# Reading an antibody interface with a PUA domain

The target is the PUA domain of the probable tRNA pseudouridine synthase B from Pyrococcus horikoshii.

Target sequence: LPKIWIKDSAVAAVAHGANLTVPGIVKLNVGIKRGDLVAIMTLKDELVALGKAMMTSQEMMQRSKGIAVDVEKVFM

Starting antibody Fv, with VH and VL each numbered sequentially: VH: EVQLVESGGGLVQPGGSLRLSCAASGFTFSDYWMSWVRQAPGKGPEWVANINPEGDSTHYVDSVKGRFTISRDNAKNSLYLQMNSLRAEDTAVYYCARISDVDPTLDYWGQGTLVTVSS VL: DIQMTQSPSSLSASVGDRVTVTCRASEFVDHLLNWYQQKPGKAPKVLIYAADDLQSGVPSRFSGSGSGTDFTLTISSLQPEDFATYYCQQLNYKSSTFGQGTKLEIK

Modelled complex:
């Protein structure tokens, strides 16, 4: 799955089912399209959640705000 | 032109049930999250429920969980709110609203339908 | 549950005044903060979304600022049609909370 790595400060919120917003992103795979299933990862490469991408990889890199991933399933 | 038209409001006794409908037009209904928001007389709006485009993810304010069910029929461009076990505090104007994309806001609202729960 | 607290609850002002209304969230909401205007007998109308983006068709005298927990709506030069009640709202796909409102009255 395409991966998105998030800040330590965002992990707890996503683990409780909150959606991922752009400011929480540290790095991501290229090639993500809207609607893709993506894996949200800690910076230690631990799976936090799966969700639906609401943005492309380019949009996530270019925007300063907005919902990047609609979180569907939490593993932490 | 985006339009949302609610119907199904009325007078109902405590413990009763009511089903609200919202007819949508002027946009691709199946692409959008939708919301129900209510407003009691003399009070501000209160969020009630949201539903995803596919209709398989639903979310509710705590005070209505277990009593209200949001649903949609994308073939009919329609949003629904099934309200069971109604209480006096559910008395309000109920609005159907569209949730915009990744910076979500309630960008279009219907005119509202009045639900009165009274003995 | 996220609480949204508006200040002030009501405000009197004159045409031409600069007006500010504040909204505080009890938890971090990032930029997921909207401002609405409501006139008697009508549904609310969105003015500002994403904390500081102006909705299409809304006059430029309206502006929003803030992120995280503290947000402000500003009307730079009040017009007669701006006398209304204003609400902030945090909204994500999974939940929402409105503030209790700020009634803006003619002085």
């Amino acid at each position: 799955l395409p991966k998105i790595w998030i800040k330590d400060s965002a992990v707890a919120a996503v683990a409780h089912g909150a959606n991922l917003t752009v400011p929480g992103i540290v790095k991501l795979n290229v090639g993500i399209k809207r609607g893709d299933l993506v894996a949200i990862m800690t910076l230690k490469d631990e799976l936090v959640a799966l969700g639906k991408a609401m943005m492309t990889s380019q949009e996530m890199m270019q925007r300063s705000k907005g919902i990047a991933v609609d979180v569907e399933k939490v593993f932490m | 032109e985006v339009q949302l038209v609610e119907s199904g409001g009325g007078l109902v006794q405590p413990g009763g049930s009511l089903r609200l409908s919202c007819a949508a037009s002027g946009f691709t209904f199946s692409d959008y999250w939708m919301s129900w928001v209510r407003q009691a007389p003399g009070k501000g709006p209160e969020w009630v429920a949201n539903i995803n485009p596919e209709g398989d993810s639903t979310h509710y304010v705590d005070s209505v969980k277990g009593r209200f069910t949001i649903s949609r029929d994308n073939a009919k461009n329609s949003l629904y709110l099934q309200m069971n076990s109604l209480r006096a505090e559910d008395t309000a104007v109920y609005y159907c609203a569209r949730i915009s994309d990744v910076d979500p806001t309630l960008d279009y609202w219907g005119q509202g339908t009045l639900v009165t729960v009274s003995s | 549950d996220i609480q949204m607290t508006q200040s002030p609850s009501s405000l009197s002002a004159s045409v031409g005044d600069r007006v500010t209304v504040t909204c505080r969230a009890s938890e971090f909401v990032d930029h997921l903060l909207n401002w609405y205007q409501q006139k008697p007998g009508k549904a609310p109308k969105v003015l500002i979304y994403a904390a500081d983006d102006l909705q299409s068709g809304v006059p430029s005298r309206f502006s929003g600022s803030g992120s995280g927990t503290d947000f402000t709506l500003t009307i730079s030069s009040l017009q007669p049609e701006d006398f209304a009640t204003y609400y902030c709202q945090q909204l994500n796909y999974k939940s929402s909370t409105f503030g209790q409102g700020t009634k803006l009255e003619i002085k």

Nothing here is measured in a laboratory: every structure and every change in binding is a model's prediction.

## CDR-H3 and CDR-L1

What happens when VH V102W puts a tryptophan into CDR-H3?

Prediction: The variant is predicted to bind far more weakly than the starting design, which remains the running best. VH V102 rests against target M54 and M55, and its backbone hydrogen-bonds to the backbone of target I67. With tryptophan, the model finds no reliable placement for the antibody. The large ring may leave too little room for the backbones to meet.

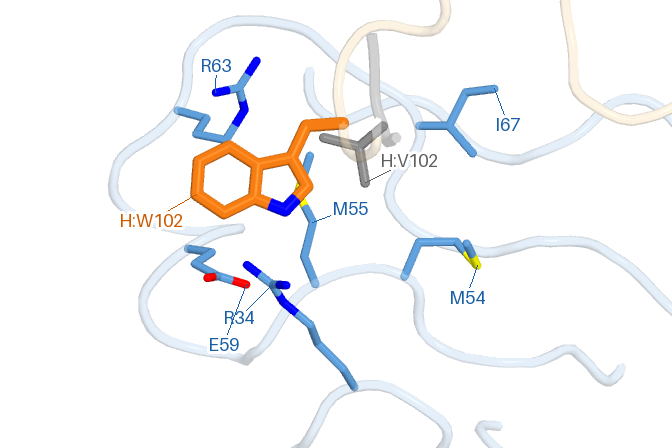
VH V102W is shown with target R34, M54, M55, E59, R63 and I67, with the old side chain gray, the new one orange and target residues blue. Only one of the repeated predictions is pictured each time, with dashes for its possible hydrogen bonds; the text follows the consensus of the predictions, so the two can differ.

What about moving proline out of CDR-H3 and into CDR-L1, with VH P104K + VL D30P?

Prediction: This pair is expected to bind far more weakly and is dropped. VH P104 lies against target I67, while VL D30 hydrogen-bonds to target T21 and touches both T21 and P23. The variant has no dependable bound structure. Losing or gaining a proline could reshape either loop, so neither swap can be blamed alone.

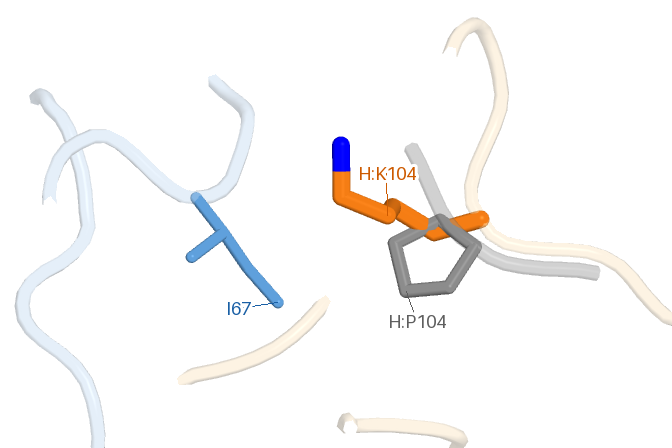
VH P104K appears beside target I67, with the variant laid onto the earlier design's pose.

How does a branched hydrocarbon fare in CDR-L1, as VL D30I?

Prediction: Far weaker binding is predicted, and the starting design stays. Isoleucine could in principle lie against target P23, but its side chain cannot hydrogen-bond to target T21. That loss is a plausible cause, although the complex is too uncertain to show new contacts.

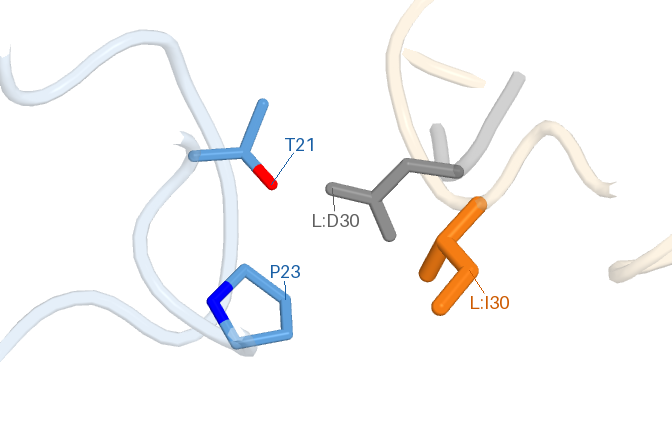
VL D30I is overlaid on the earlier pose, next to target T21 and P23.

And if the branch sits one carbon farther out, as in VL D30L?

Prediction: This variant, too, is predicted to bind far more weakly and is set aside. Again the model cannot place it with confidence. Since both shapes fare alike, the likelier problem is the missing polar group near target T21.

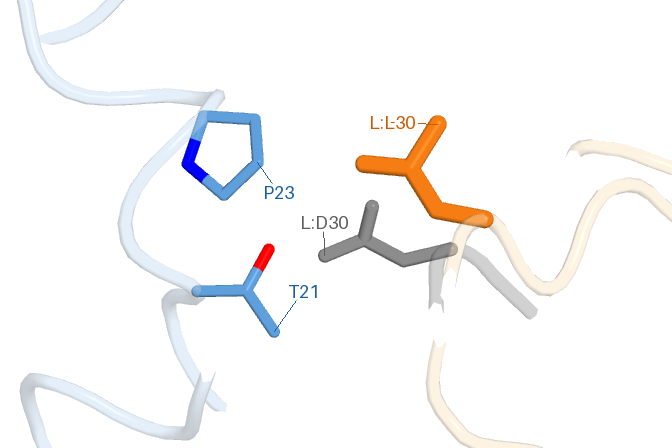
VL D30L is superimposed on the earlier pose, with target T21 and P23.

Suppose the negative charge shifts along CDR-L1, through VL D30N + L32E?

Prediction: The modelled binding is far weaker, so neither swap is kept. VL L32 normally nestles against target T21 and I67, and no trustworthy arrangement emerges for the variant. Asparagine can still hydrogen-bond, whereas glutamate brings a charge to a largely nonpolar contact. That casts suspicion on VL L32E, but the pair does not isolate it.

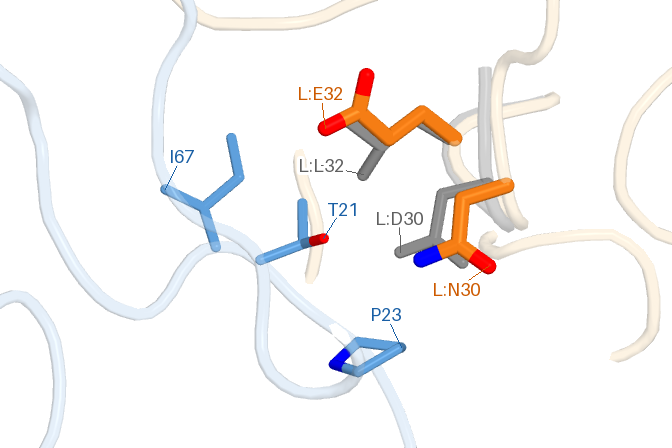
VL D30N + L32E is laid onto the earlier pose beside target T21, P23 and I67.

## Polar side chains of CDR-L3 and CDR-H3

What follows when VL K94Q trades a charged amine in CDR-L3 for a neutral amide?

Prediction: The antibody is predicted to bind far more weakly, and lysine stays. VL K94 hydrogen-bonds to target N19 and to the backbone of target G17 and V71. Glutamine's contacts cannot be assigned reliably. Being shorter and uncharged, it probably serves this cluster of polar groups less well.

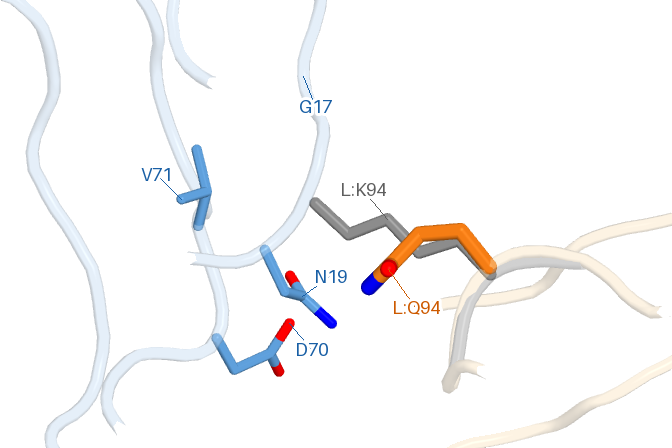
VL K94Q is overlaid on the earlier pose among target G17, N19, D70 and V71.

What does trimming an acid from CDR-H3 do, as in VH D103A?

Prediction: Binding is computed to be far weaker, leaving the running best unchanged. VH D103 forms a salt bridge with target R63, which alanine cannot do. The model settles on no convincing complex, suggesting that this charge pair helps hold the loop against the target.

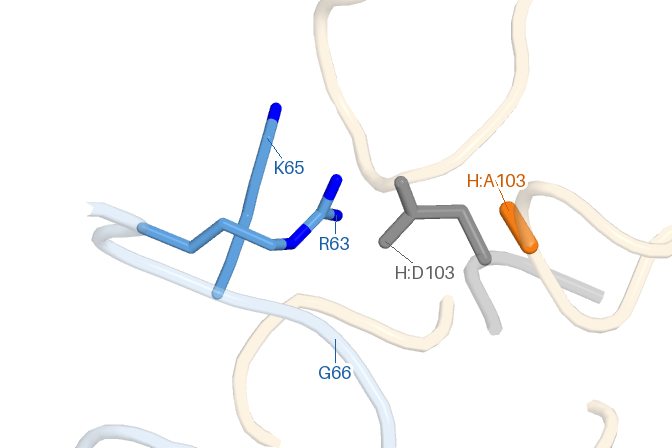
VH D103A is set onto the earlier pose with target R63, K65 and G66.

What does adding an acid to CDR-L3 do, as in VL N92D?

Prediction: This variant is predicted to bind more tightly and becomes the running best. The asparagine only grazes target I67, and the aspartate lightly brushes target N19 and I67. Such faint contacts do not explain the gain. One possibility is that extra negative charge suits a site rich in lysine and arginine.

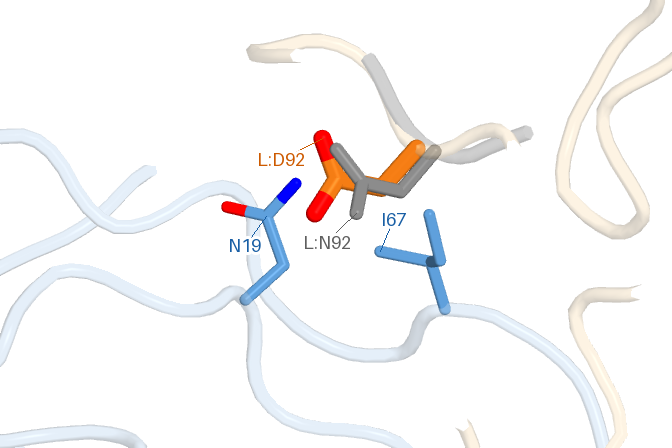
VL N92D is shown with target N19 and I67.

## The VL surface facing target I67

How does a small amide compare with an aromatic ring in CDR-L3, in VL Y93N?

Prediction: The variant is predicted to bind about as tightly as the running best and is not adopted. Tyrosine leans on target M54, I67 and D70. Asparagine instead hydrogen-bonds to target N19 and D70, while neighbouring VL K94 loses its bond to N19. The gains and losses appear to cancel.

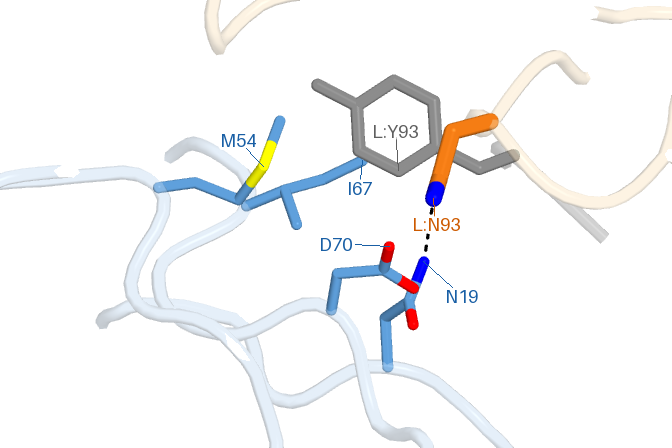
VL Y93N appears with target N19, M54, I67 and D70.

And an aliphatic side chain at the same position, VL Y93L?

Prediction: Tighter binding is predicted, so this swap joins VL N92D in the running best. Leucine keeps the contact with target I67 and gives up those with target M54 and D70. It may fit against I67 without crowding the polar groups nearby. Touching more of the target does not necessarily improve a prediction.

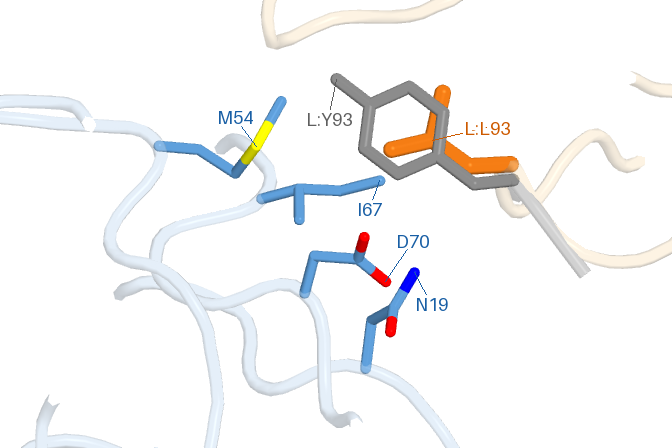
VL Y93L is drawn beside target N19, M54, I67 and D70.

What of the opposite exchange in CDR-L1, VL L32Y?

Prediction: It is predicted to bind far more weakly, and leucine is retained. Tyrosine still meets target T21 and I67, but VL D30 loses its contact with target P23. The larger ring may push the loop out of position, though the visible change is small for so large an effect.

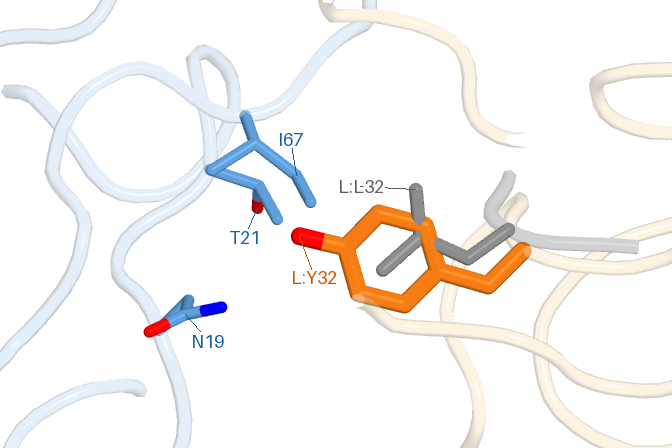
VL L32Y is shown with target N19, T21 and I67.

How do these CDR-L1 swaps behave together, as VL D30L + L32Y?

Prediction: The combination is expected to bind far more weakly and is discarded. In the running best, VL D30 bonds to target T21 and touches P23, while VL L32 covers target T21 and I67. With both replaced, the antibody's position is unresolved. Each swap is unfavorable alone, and nothing suggests that one compensates for the other.

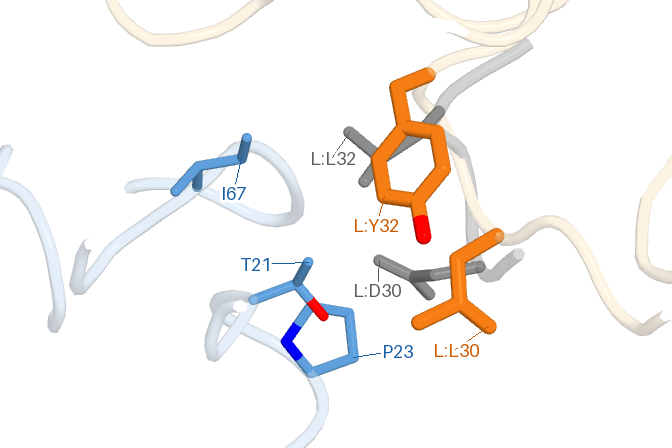
VL D30L + L32Y appears with target T21, P23 and I67.

## Along CDR-H3 and CDR-L3

What comes of an arginine in CDR-H3 and a glycine in CDR-L3, VH T105R + VL S96G?

Prediction: The pair is predicted to bind more tightly, and both swaps enter the running best. Neither position makes a lasting contact with the target, before or after, so contacts offer no explanation. An indirect effect on loop shape is possible, and the credit cannot be divided between the swaps.

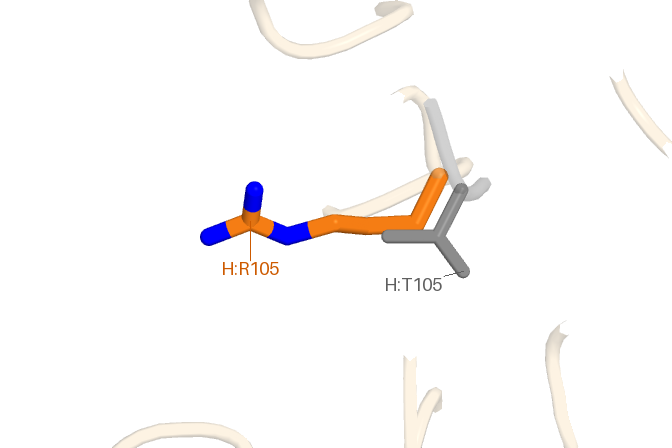
VH T105R is shown with no target residue close enough to draw.

What if the nonpolar side chain in CDR-L3 shrinks to a methyl group, with VL L93A?

Prediction: Far weaker binding is expected, so leucine stays. Its contact with target I67 is probably beyond alanine's reach, and the variant cannot be placed reliably. Recall that asparagine matches tyrosine here in an earlier design. The position seems to need either packing or hydrogen bonds, and alanine's side chain offers little of the first and none of the second.

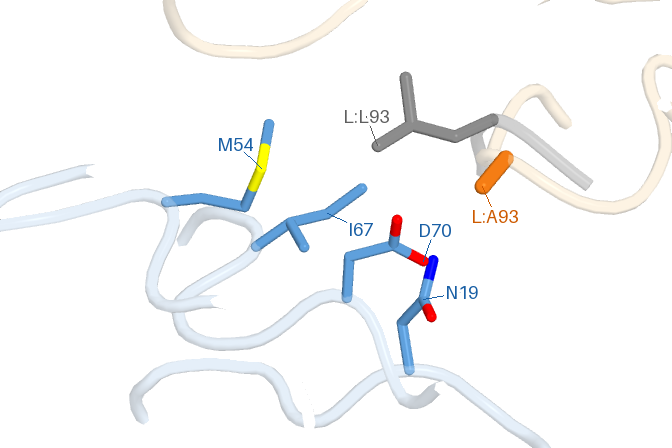
VL L93A is laid onto the earlier pose with target N19, M54, I67 and D70.

## Charged side chains across VL

How does a longer, neutral polar group do in CDR-L1, as VL D30Q?

Prediction: The variant is predicted to bind more weakly and is not kept. Glutamine preserves the hydrogen bond and packing with target T21 and adds a bond to the backbone of target N19, but loses target P23. The setback is milder than with isoleucine or leucine, albeit in a different background. Hydrogen bonding thus seems to be only part of the story, with aspartate's compact shape or charge also contributing.

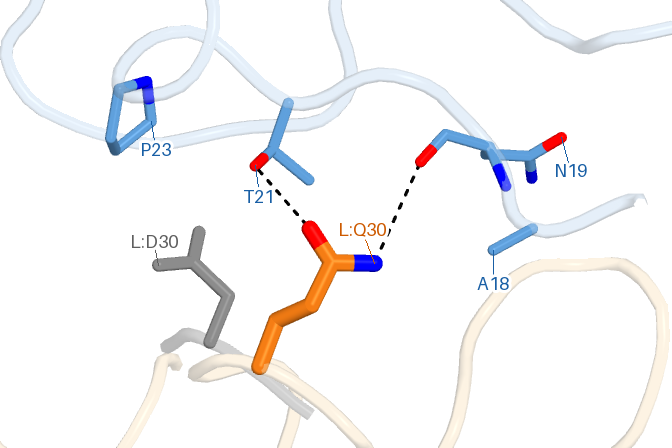
VL D30Q is drawn with target A18, N19, T21 and P23.

What happens when one positive side chain replaces another in CDR-L3, with VL K94R?

Prediction: With arginine, the antibody is modelled to bind more weakly, and lysine remains. In the running best, VL K94 now also forms a salt bridge with target D70 and lies against target N19. Arginine keeps that bridge and the hydrogen bonds to target G17, N19 and V71, but loses the close packing against N19. Together with the glutamine result, this suggests that lysine's slender shape matters alongside its charge.

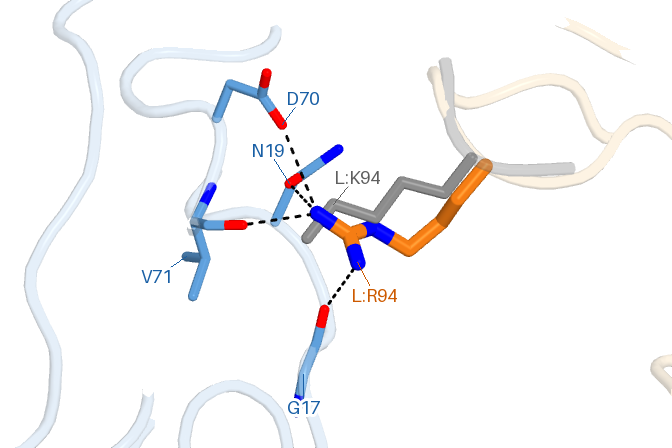
VL K94R appears among target G17, N19, D70 and V71.

What is the effect of turning an acid in CDR-L2 into an amide, with VL D53Q?

Prediction: The variant is predicted to bind far more weakly, so the running best stands. VL D53 forms a salt bridge with target K65, whereas glutamine hardly reaches that lysine. VL D52 also pairs with target K65 in the running best, but apparently cannot make up for its neighbour.

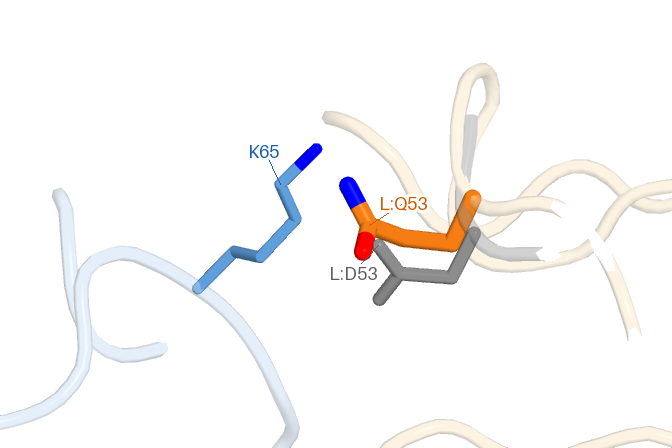
VL D53Q is shown beside target K65.

## The whole interface

The best design overall carries VH T105R + VL N92D + VL Y93L + VL S96G. It is predicted to bind far more tightly than the starting design, and its interface is modelled with confidence. In this complex, VL D92 makes a backbone hydrogen bond to target N19.

Final sequence: VH: EVQLVESGGGLVQPGGSLRLSCAASGFTFSDYWMSWVRQAPGKGPEWVANINPEGDSTHYVDSVKGRFTISRDNAKNSLYLQMNSLRAEDTAVYYCARISDVDPRLDYWGQGTLVTVSS VL: DIQMTQSPSSLSASVGDRVTVTCRASEFVDHLLNWYQQKPGKAPKVLIYAADDLQSGVPSRFSGSGSGTDFTLTISSLQPEDFATYYCQQLDLKSGTFGQGTKLEIK

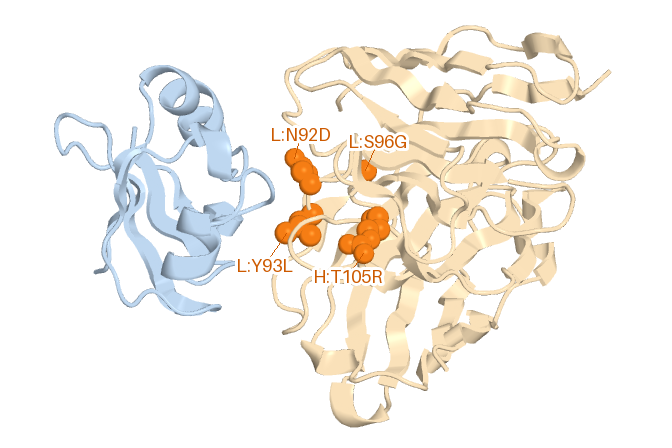
The final complex shows the target in pale blue and the binder in pale orange, with side chains that differ from the start as orange spheres.

What, then, does this target want from a binder? Around target I67, M54 and M55, the predictions favor nonpolar side chains of modest size: VH V102 and P104, and VL L32 and L93. For the target's basic residues they favor acidic partners, with VH D103 facing R63 and VL D53 facing K65. VH E54, VH D101 and VL D52 pair with target K52, R34 and K65 respectively, though no swap tests them.

Beside target T21 and P23, the predictions prefer a short acid, VL D30, and among target G17, N19, D70 and V71 they prefer a lysine, VL K94. They also favor VL D92 and the combination of VH R105 with VL G96, for reasons the contacts leave open.

They argue against large aromatic rings at VH 102 and VL 32, hydrocarbons at VL 30, alanine at VL 93, and removing the charge from VH D103, VL D53 or VL K94.